The target was 50S ribosomal protein L11 methyltransferase from Lactobacillales, possibly a single domain of it: HPLRVSRFLTIVPKWEHYTPQQPDELVLTLDPGMAFGTDTHPTTQLMLSLLESLVRGGETMIDVGTGSGILAIAAERLGVSQILATDVDEIAVKNAQANIALNPVSHITVKA

The starting binder was an antibody Fv, numbered sequentially along each chain: VH: QVQLVQSGGGVVQPGRSLKLSCLASGYDIDEYVMNWVKQRPGRGLEWIGRIDSLYDELHYNQDFKDRFTISRDKSKNTLYLQMNSLRPEDTAVYYCAREGPRYLSDWGQGTLVTVSS VL: DIQMTQSPSTLSASVGDRVTITCKASENIYKVLSWYQQKPGKAPKLLIYGANRLATGVPSRFSGSGSGTDFTLTISSLQPDDFATYYCGQDVDLPLTFGQGTKVEVK

In silico complex, binder last:
Amino acid sequence: HPLRVSRFLTIVPKWEHYTPQQPDELVLTLDPGMAFGTDTHPTTQLMLSLLESLVRGGETMIDVGTGSGILAIAAERLGVSQILATDVDEIAVKNAQANIALNPVSHITVKA
Amino acid sequence: QVQLVQSGGGVVQPGRSLKLSCLASGYDIDEYVMNWVKQRPGRGLEWIGRIDSLYDELHYNQDFKDRFTISRDKSKNTLYLQMNSLRPEDTAVYYCAREGPRYLSDWGQGTLVTVSS
Amino acid sequence: DIQMTQSPSTLSASVGDRVTITCKASENIYKVLSWYQQKPGKAPKLLIYGANRLATGVPSRFSGSGSGTDFTLTISSLQPDDFATYYCGQDVDLPLTFGQGTKVEVK
Repeated sequence: HPLRVSRFLTIVPKWEHYTPQQPDELVLTLDPGMAFGTDTHPTTQLMLSLLESLVRGGETMIDVGTGSGILAIAAERLGVSQILATDVDEIAVKNAQANIALNPVSHITVKA
Repeated sequence: QVQLVQSGGGVVQPGRSLKLSCLASGYDIDEYVMNWVKQRPGRGLEWIGRIDSLYDELHYNQDFKDRFTISRDKSKNTLYLQMNSLRPEDTAVYYCAREGPRYLSDWGQGTLVTVSS
Repeated sequence: DIQMTQSPSTLSASVGDRVTITCKASENIYKVLSWYQQKPGKAPKLLIYGANRLATGVPSRFSGSGSGTDFTLTISSLQPDDFATYYCGQDVDLPLTFGQGTKVEVK
């Protein structure tokens, strides 16, 4: 089910038909496989909220240990222009690529 | 559906006070940053200030800080601009606006204030 | 304060024309640049945010570009509904500041 993380960010599982409920809502669509519980963890939510307060637009960003790719996806939705997302775990790289495909983003490079 | 409906304007004499209202619907004003913007006839847009009720923060343009006060009433979902010691150069349309992620997303219809003897 | 300078101040154009408006910031504002459209007697309306992202419901003939200090709003094929005044604005530092406006009027 949808989870509102911050003023503007909401996490939604990919099977959910979700209509934005708040003005300027940025929906982050994720495949709820093994990573969904991690993406809704309080630490991840705090990182998303911090990202929301820091992004100005036009930055470049490195997301080390990207996992599901959620921070990279959120960053582009917030206006970061280029993101390199890295993870040593091959399963994480695949998850990140799958999640990126679920969102209106095109400036994220995922690398092992 | 976000809507901002403004009221409280009018014609006042120099030195007097006026309080403008901005009624929000479709969202809770305490969850978003709310701004006031001034537009004099034939001039551009001038930011007055903003209130972030979630973090209890107020910021003012230095030009208005001494005379204008921004406040809100959560129970009425209404934003206010208290304008004191009004001058002829305060004659303008005043807008309230809800702030999105670093832009002004939704604007009220504007309230005309005329300061004239 | 970050000063925003638009050019031209006034632009005469015909339906179908390609219209270009520029906005220059006095210091780096990254991509934190918005464009607003205002018609007489109406409030400003957000068109573009983040320098190049269209607001909901804005026709695709509008586009934005730029980063740093130099920004451009383009209308690819001007329509009757587009005669209005356009403002750029920054939300990097306080006070929020706007360009002086560009009026697009019928030739």

The site comprised target loop residues R4, R7, F8, Q22 to D24, V55 to G58 and G79, with helical S53, R77 and L78. The heavy chain covered the region around R7 and P23, the light chain lay over R56 to G58, and CDR-H3 reached both patches. Every structure and binding outcome here was predicted, not measured.

## Candidate 1

Heavy-chain G100D + light-chain K31G changed a glycine that grazed target F8 and D24 and a lysine resting on target G58. Predicted binding was greatly reduced, and no reliable pose emerged. A carboxylate beside D24 may have been repelled, though the lysine's loss could also have mattered.

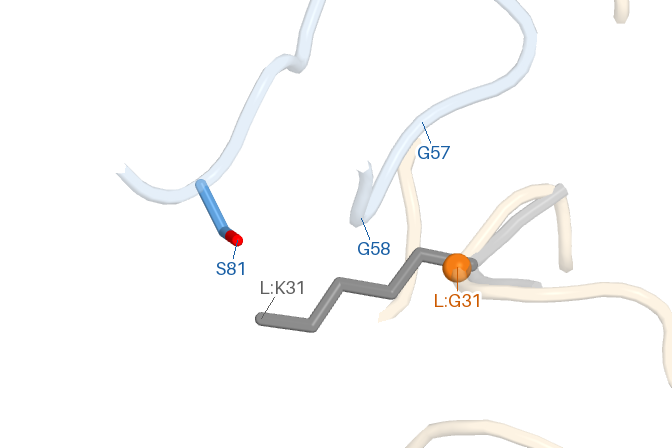
Light-chain K31G overlaid on the earlier pose near target G57, G58 and S81, with the old side chain gray, the new one orange and target residues blue. Here and below, any dashes link polar atoms that lie close in one sampled model; some don't hold up in repeat predictions, and the text doesn't count them.

## Candidate 2

Heavy-chain D52L + Y103Q replaced the salt-bridge partner of target R7 and a tyrosine that brushed target D24. The modelled interaction got much weaker, with no dependable placement. Leucine cannot pair with arginine's charge, a plausible but unisolated cause.

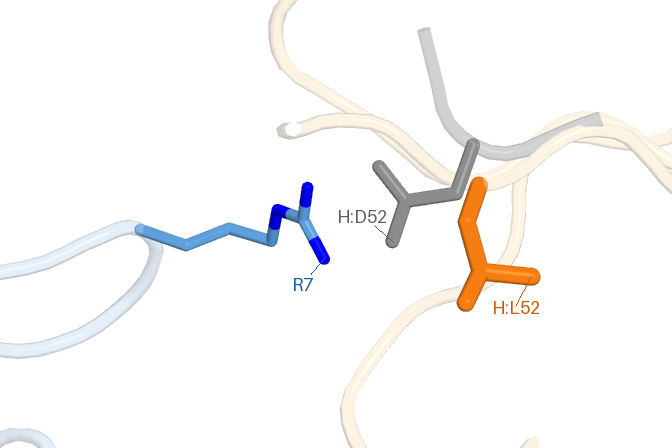
Heavy-chain D52L overlaid on the earlier pose beside target R7.

## Candidate 3

In heavy-chain Y32F + Y103N, Y32 had hydrogen-bonded to target R4 and Q22 and leaned against R7, F8 and P23, while Y103 had only brushed D24. The pair was predicted to strengthen binding and became the incumbent.

F32 kept the packing without the hydrogen bonds, and N103 made no steady contact. Light-chain Y30 gained a hydrogen bond to target R56, and heavy-chain D106 no longer sat close to the like-charged D24. Relieved repulsion may have helped, but neither mutation could be credited alone.

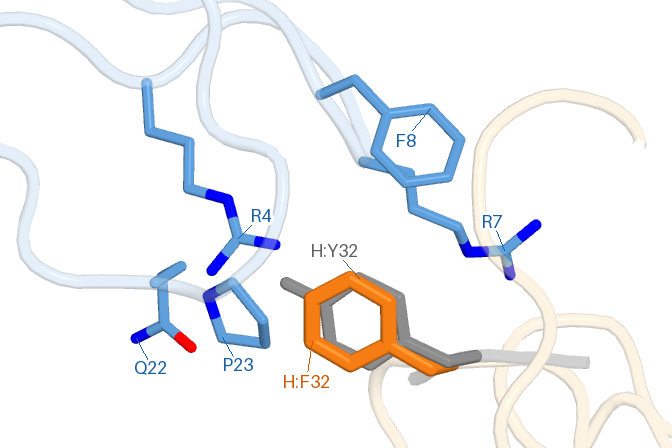
Heavy-chain Y32F among target R4, R7, F8, Q22 and P23.

## Candidate 4

Heavy-chain P101D altered a CDR-H3 proline seated against target F8 and D24. It was computed to be strongly unfavorable, leaving the pose uncertain. Aspartate probably gave up nonpolar contact and loop rigidity while bringing negative charge toward D24.

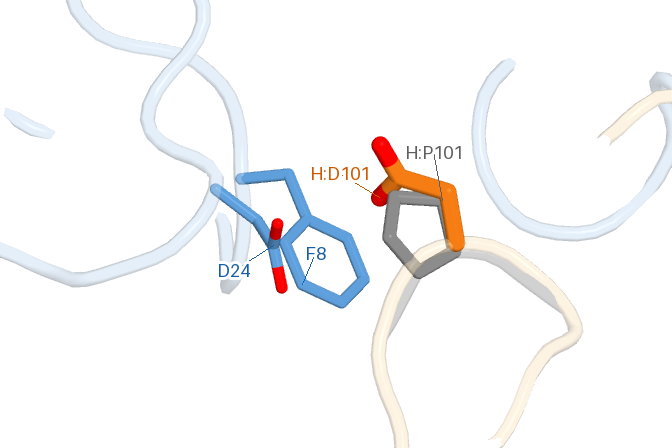
Heavy-chain P101D overlaid on the earlier pose near target F8 and D24.

## Candidate 5

Heavy-chain P101E + S105W changed the same proline and a serine hydrogen-bonded to target D24. Predicted binding fell sharply, and no trustworthy complex formed. This fitted a poor tolerance for acids at 101, although tryptophan's bulk may have contributed.

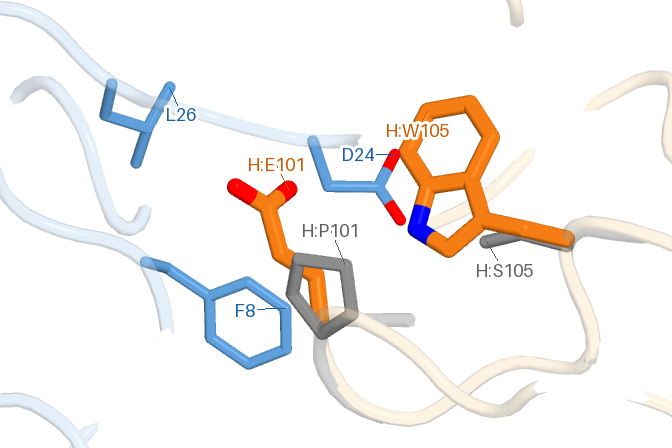
Heavy-chain P101E + S105W overlaid on the earlier pose near target F8, D24 and L26.

## Candidate 6

Heavy-chain F32L exchanged the ring lying against target R7, F8 and P23 for a branched side chain. The modelled interaction became far weaker.

L32 only skimmed Q22 and P23. Heavy-chain Y27 and V33 found new contacts, but hydrogen bonds to target R7, V55 and R56 disappeared. A flat aromatic ring apparently held the interface in register better than leucine could.

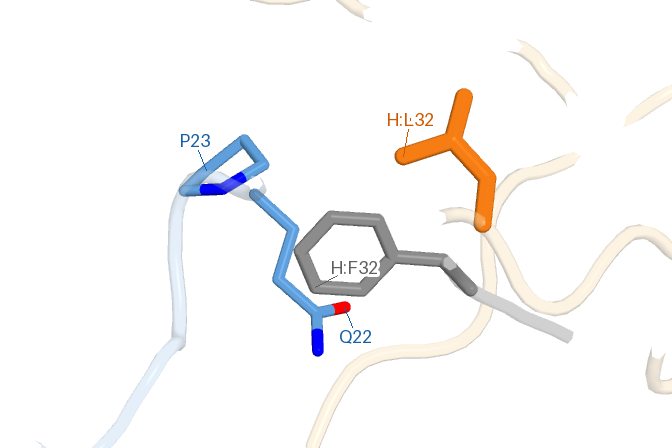
Heavy-chain F32L near target Q22 and P23, with the old binder overlaid on the new pose.

## Candidate 7

Heavy-chain F32P + light-chain R53Q removed that ring and an arginine hydrogen-bonded to the target R77 backbone. Together they were predicted to weaken binding greatly.

P32 scarcely reached R7, Q53 had no stable partner, and light-chain Y30 lost its hydrogen bond to target R56. The missing ring was again a likely contributor.

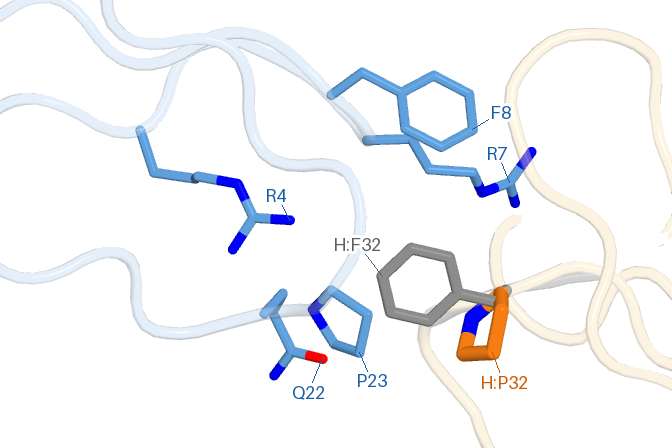
Heavy-chain F32P with target R4, R7, F8, Q22 and P23.

## Candidate 8

Heavy-chain R98N + G100Y replaced an arginine that lay against target P23 and salt-bridged D24, plus the glycine near F8 and D24. The pair was computed to be highly unfavorable and gave no credible pose. Lost charge pairing or crowding at 100 could each have been responsible.

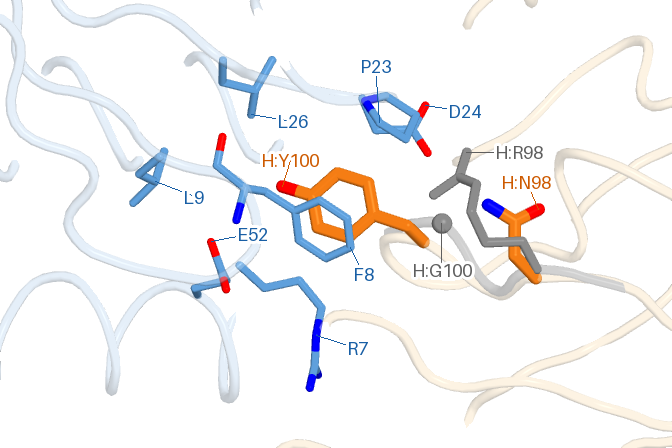
Heavy-chain R98N + G100Y overlaid on the earlier pose near target R7, F8, P23 and D24.

## Candidate 9

Light-chain Y30Q + R53Y changed a tyrosine that packed against and hydrogen-bonded to target R56, and the arginine bonded to the target R77 backbone. Predicted binding was reduced.

Q30 made only glancing contact with R56, G57 and E59, and Y53 made none that lasted. The light chain seemed to lose grip at both points.

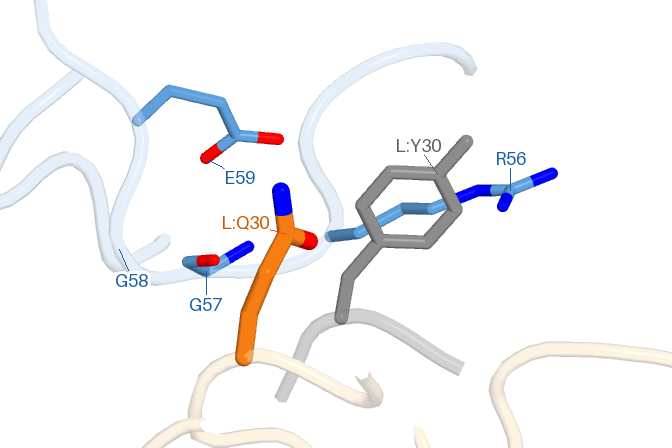
Light-chain Y30Q beside target R56, G57, G58 and E59.

## Candidate 10

In heavy-chain L54I + R102L, L54 had grazed target R7, while R102 had hydrogen-bonded to the target S53 and V55 backbones and lain against R56 despite their like charges. The modelled interaction weakened drastically, with no settled pose. Leucine's side chain cannot donate those hydrogen bonds, the likelier explanation.

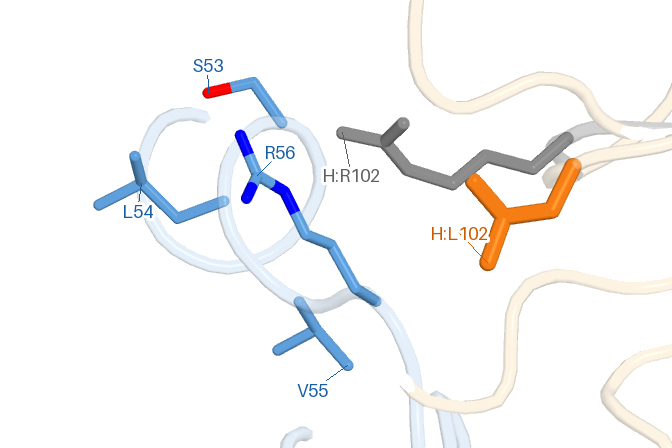
Heavy-chain R102L overlaid on the earlier pose near target S53, L54, V55 and R56.

## Candidate 11

Heavy-chain Y55F + R102T changed a tyrosine at the fringe of target R7 and the same backbone-binding arginine. Predicted binding was again much reduced.

F55 remained marginal, and T102 merely brushed target R56 and L78. Light-chain Y30 lost its hold on R56, and contact with target G57 passed from light-chain K31 to V32. Arginine's reach to the backbone appeared to outweigh any repulsion from R56.

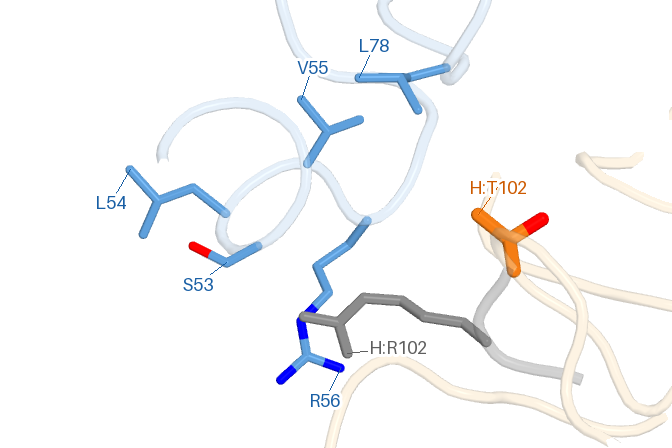
Heavy-chain R102T near target S53, V55, R56 and L78.

## Candidate 12

Heavy-chain R98P alone removed the arginine engaging target P23 and D24. It was predicted to weaken binding severely, and no reliable pose remained. The salt bridge probably mattered, though proline could also have distorted the base of CDR-H3.

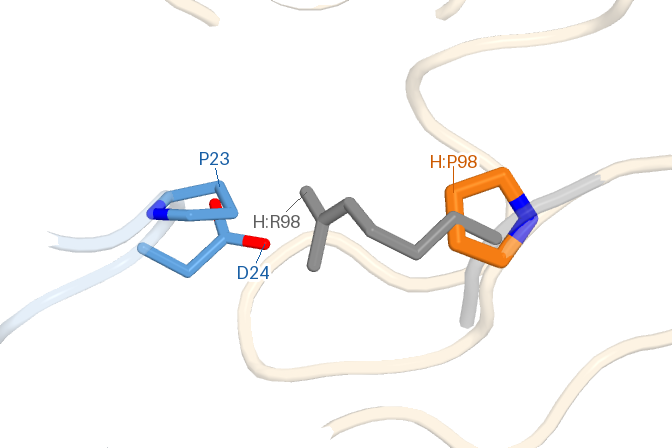
Heavy-chain R98P overlaid on the earlier pose near target P23 and D24.

## Candidate 13

Heavy-chain E31D + V33I shortened an acid that salt-bridged target R4 and made a backbone hydrogen bond with R7, and enlarged a valine that grazed R7. Predicted binding was essentially unchanged, so the incumbent stayed.

D31 kept the R7 bond and traded the salt bridge for a hydrogen bond to target Q22. I33 stayed peripheral, and light-chain Y30 lost its hydrogen bond to target R56. Gains and losses may have cancelled.

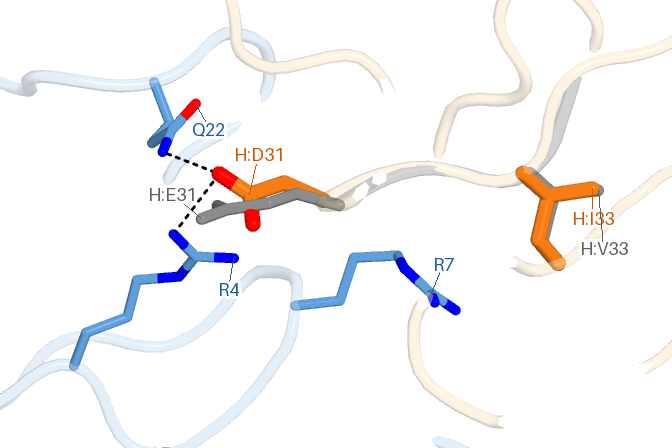
Heavy-chain E31D + V33I near target R4, R7 and Q22.

## Candidate 14

Light-chain K31A + V32W changed a lysine covering target G57 and G58 and a valine against target R56. The combination was computed to be very unfavorable.

A31 retained only G57, while W32 contacted V55 and R56 and hydrogen-bonded to the R56 backbone. Heavy-chain R102 no longer had R56's charge nearby, and light-chain Y30 lost its hydrogen bond. These contacts did not readily explain so large a predicted loss.

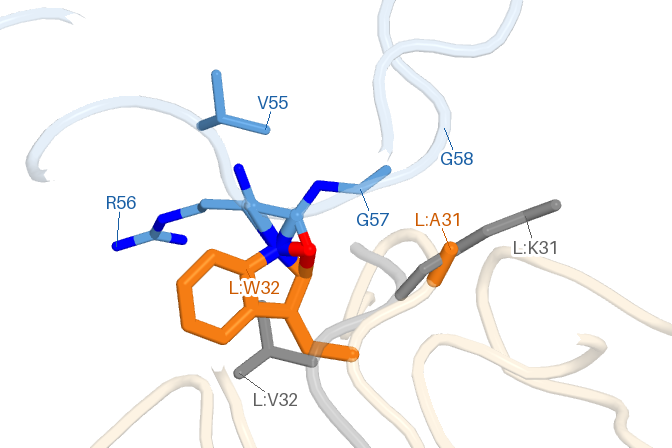
Light-chain K31A + V32W against target V55, R56, G57 and G58.

## Candidate 15

Heavy-chain D52Y replaced the aspartate paired with target R7. The modelled interaction got far weaker and its geometry was unresolved. Together with candidate 2, this suggested that R7 needed a compact, negatively charged partner here.

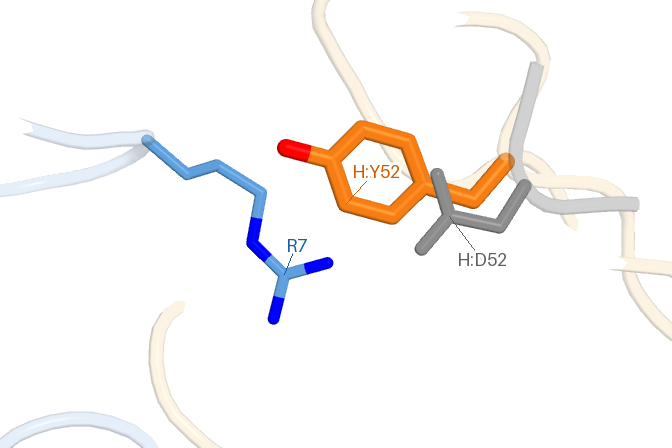
Heavy-chain D52Y beside target R7.

## Candidate 16

Heavy-chain G100A added a methyl group where glycine had lightly touched target F8 and D24. Predicted binding dropped steeply.

A100 pressed against D24, while hydrogen bonds from heavy-chain S105 to D24 and light-chain Y30 to target R56 vanished. As with aspartate and tyrosine, the loop may have lacked room or needed glycine's backbone freedom.

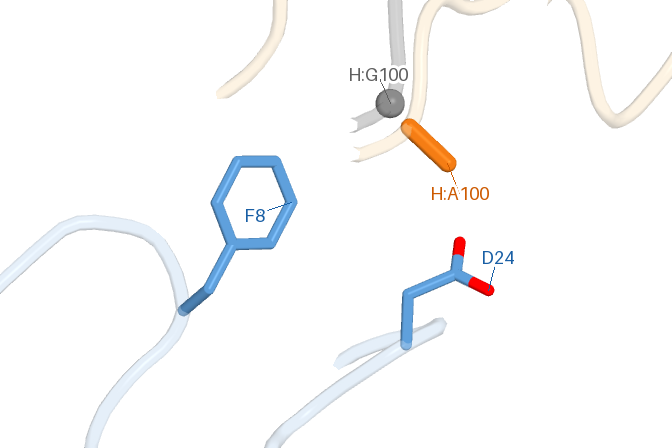
Heavy-chain G100A near target F8 and D24.

## Candidate 17

Light-chain V92D changed a CDR-L3 valine with no steady target contact. It was computed to be favorable and became the incumbent.

D92 formed a salt bridge with target R56. It probably helped by offering a countercharge to an arginine that also lay near heavy-chain R102, without sacrificing an existing contact.

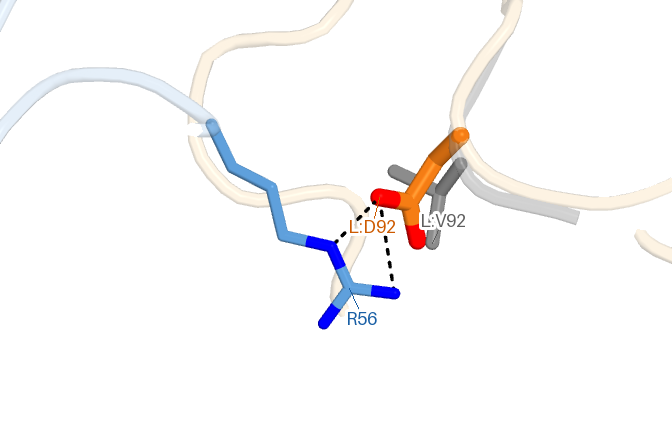
Light-chain V92D beside target R56.

## Candidate 18

Heavy-chain E31D + S105A changed the acid engaging target R4 and R7 and the serine hydrogen-bonded to target D24. Predicted binding was improved, and both mutations were carried forward.

D31 kept the R4 salt bridge and R7 backbone bond and added a hydrogen bond to Q22, which heavy-chain F32 now also contacted. A105 only grazed D24. The richer network may have helped, but E31D had brought no net gain in candidate 13's different setting, so credit remained unassigned.

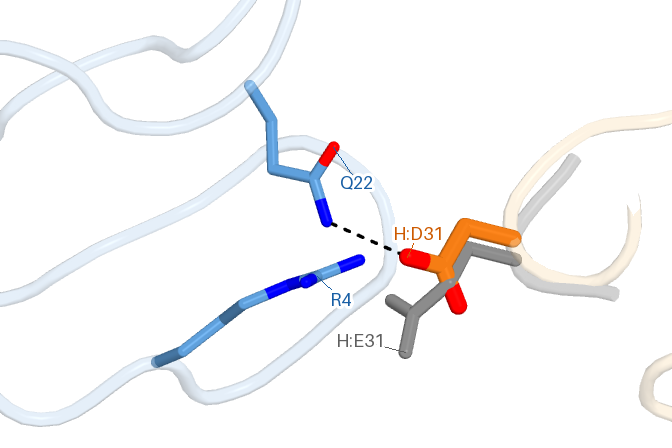
Heavy-chain E31D near target R4 and Q22.

## What the predictions favored

The best design carried heavy-chain E31D + Y32F + Y103N + S105A and light-chain V92D. Its interface was confidently modelled, and its predicted binding was far stronger than at the start: VH: QVQLVQSGGGVVQPGRSLKLSCLASGYDIDDFVMNWVKQRPGRGLEWIGRIDSLYDELHYNQDFKDRFTISRDKSKNTLYLQMNSLRPEDTAVYYCAREGPRNLADWGQGTLVTVSS VL: DIQMTQSPSTLSASVGDRVTITCKASENIYKVLSWYQQKPGKAPKLLIYGANRLATGVPSRFSGSGSGTDFTLTISSLQPDDFATYYCGQDDDLPLTFGQGTKVEVK

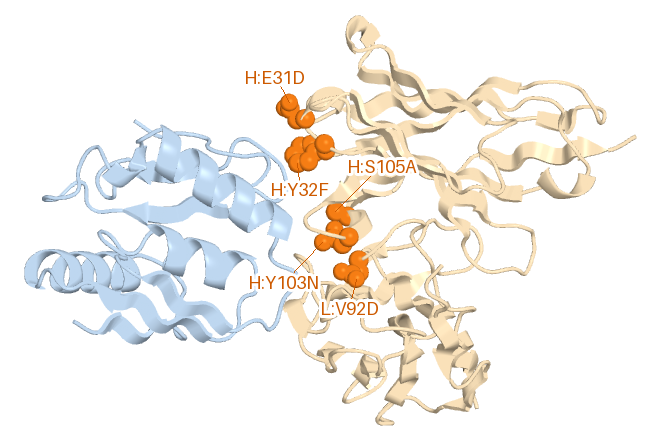
The final complex, with the target pale blue, the binder pale orange and side chains differing from the start as orange spheres.

The predictions favored acids facing the target's arginines: heavy-chain D31 at R4, heavy-chain D52 at R7 and light-chain D92 at R56. They favored an aromatic ring at heavy-chain 32 against target R7, F8 and P23, with no need for a hydroxyl. In CDR-H3 they favored R98 for target D24, glycine at 100, proline at 101 and, on evidence from paired mutations, R102 for the target S53 and V55 backbones.

Light-chain Y30, K31, V32 and R53 seemed worth keeping, though they were never changed alone. The changes to avoid were acids at heavy-chain 100 or 101 near target D24, any side chain at 100, loss of the ring at heavy-chain 32, and neutral replacements for heavy-chain D52, R98 or R102.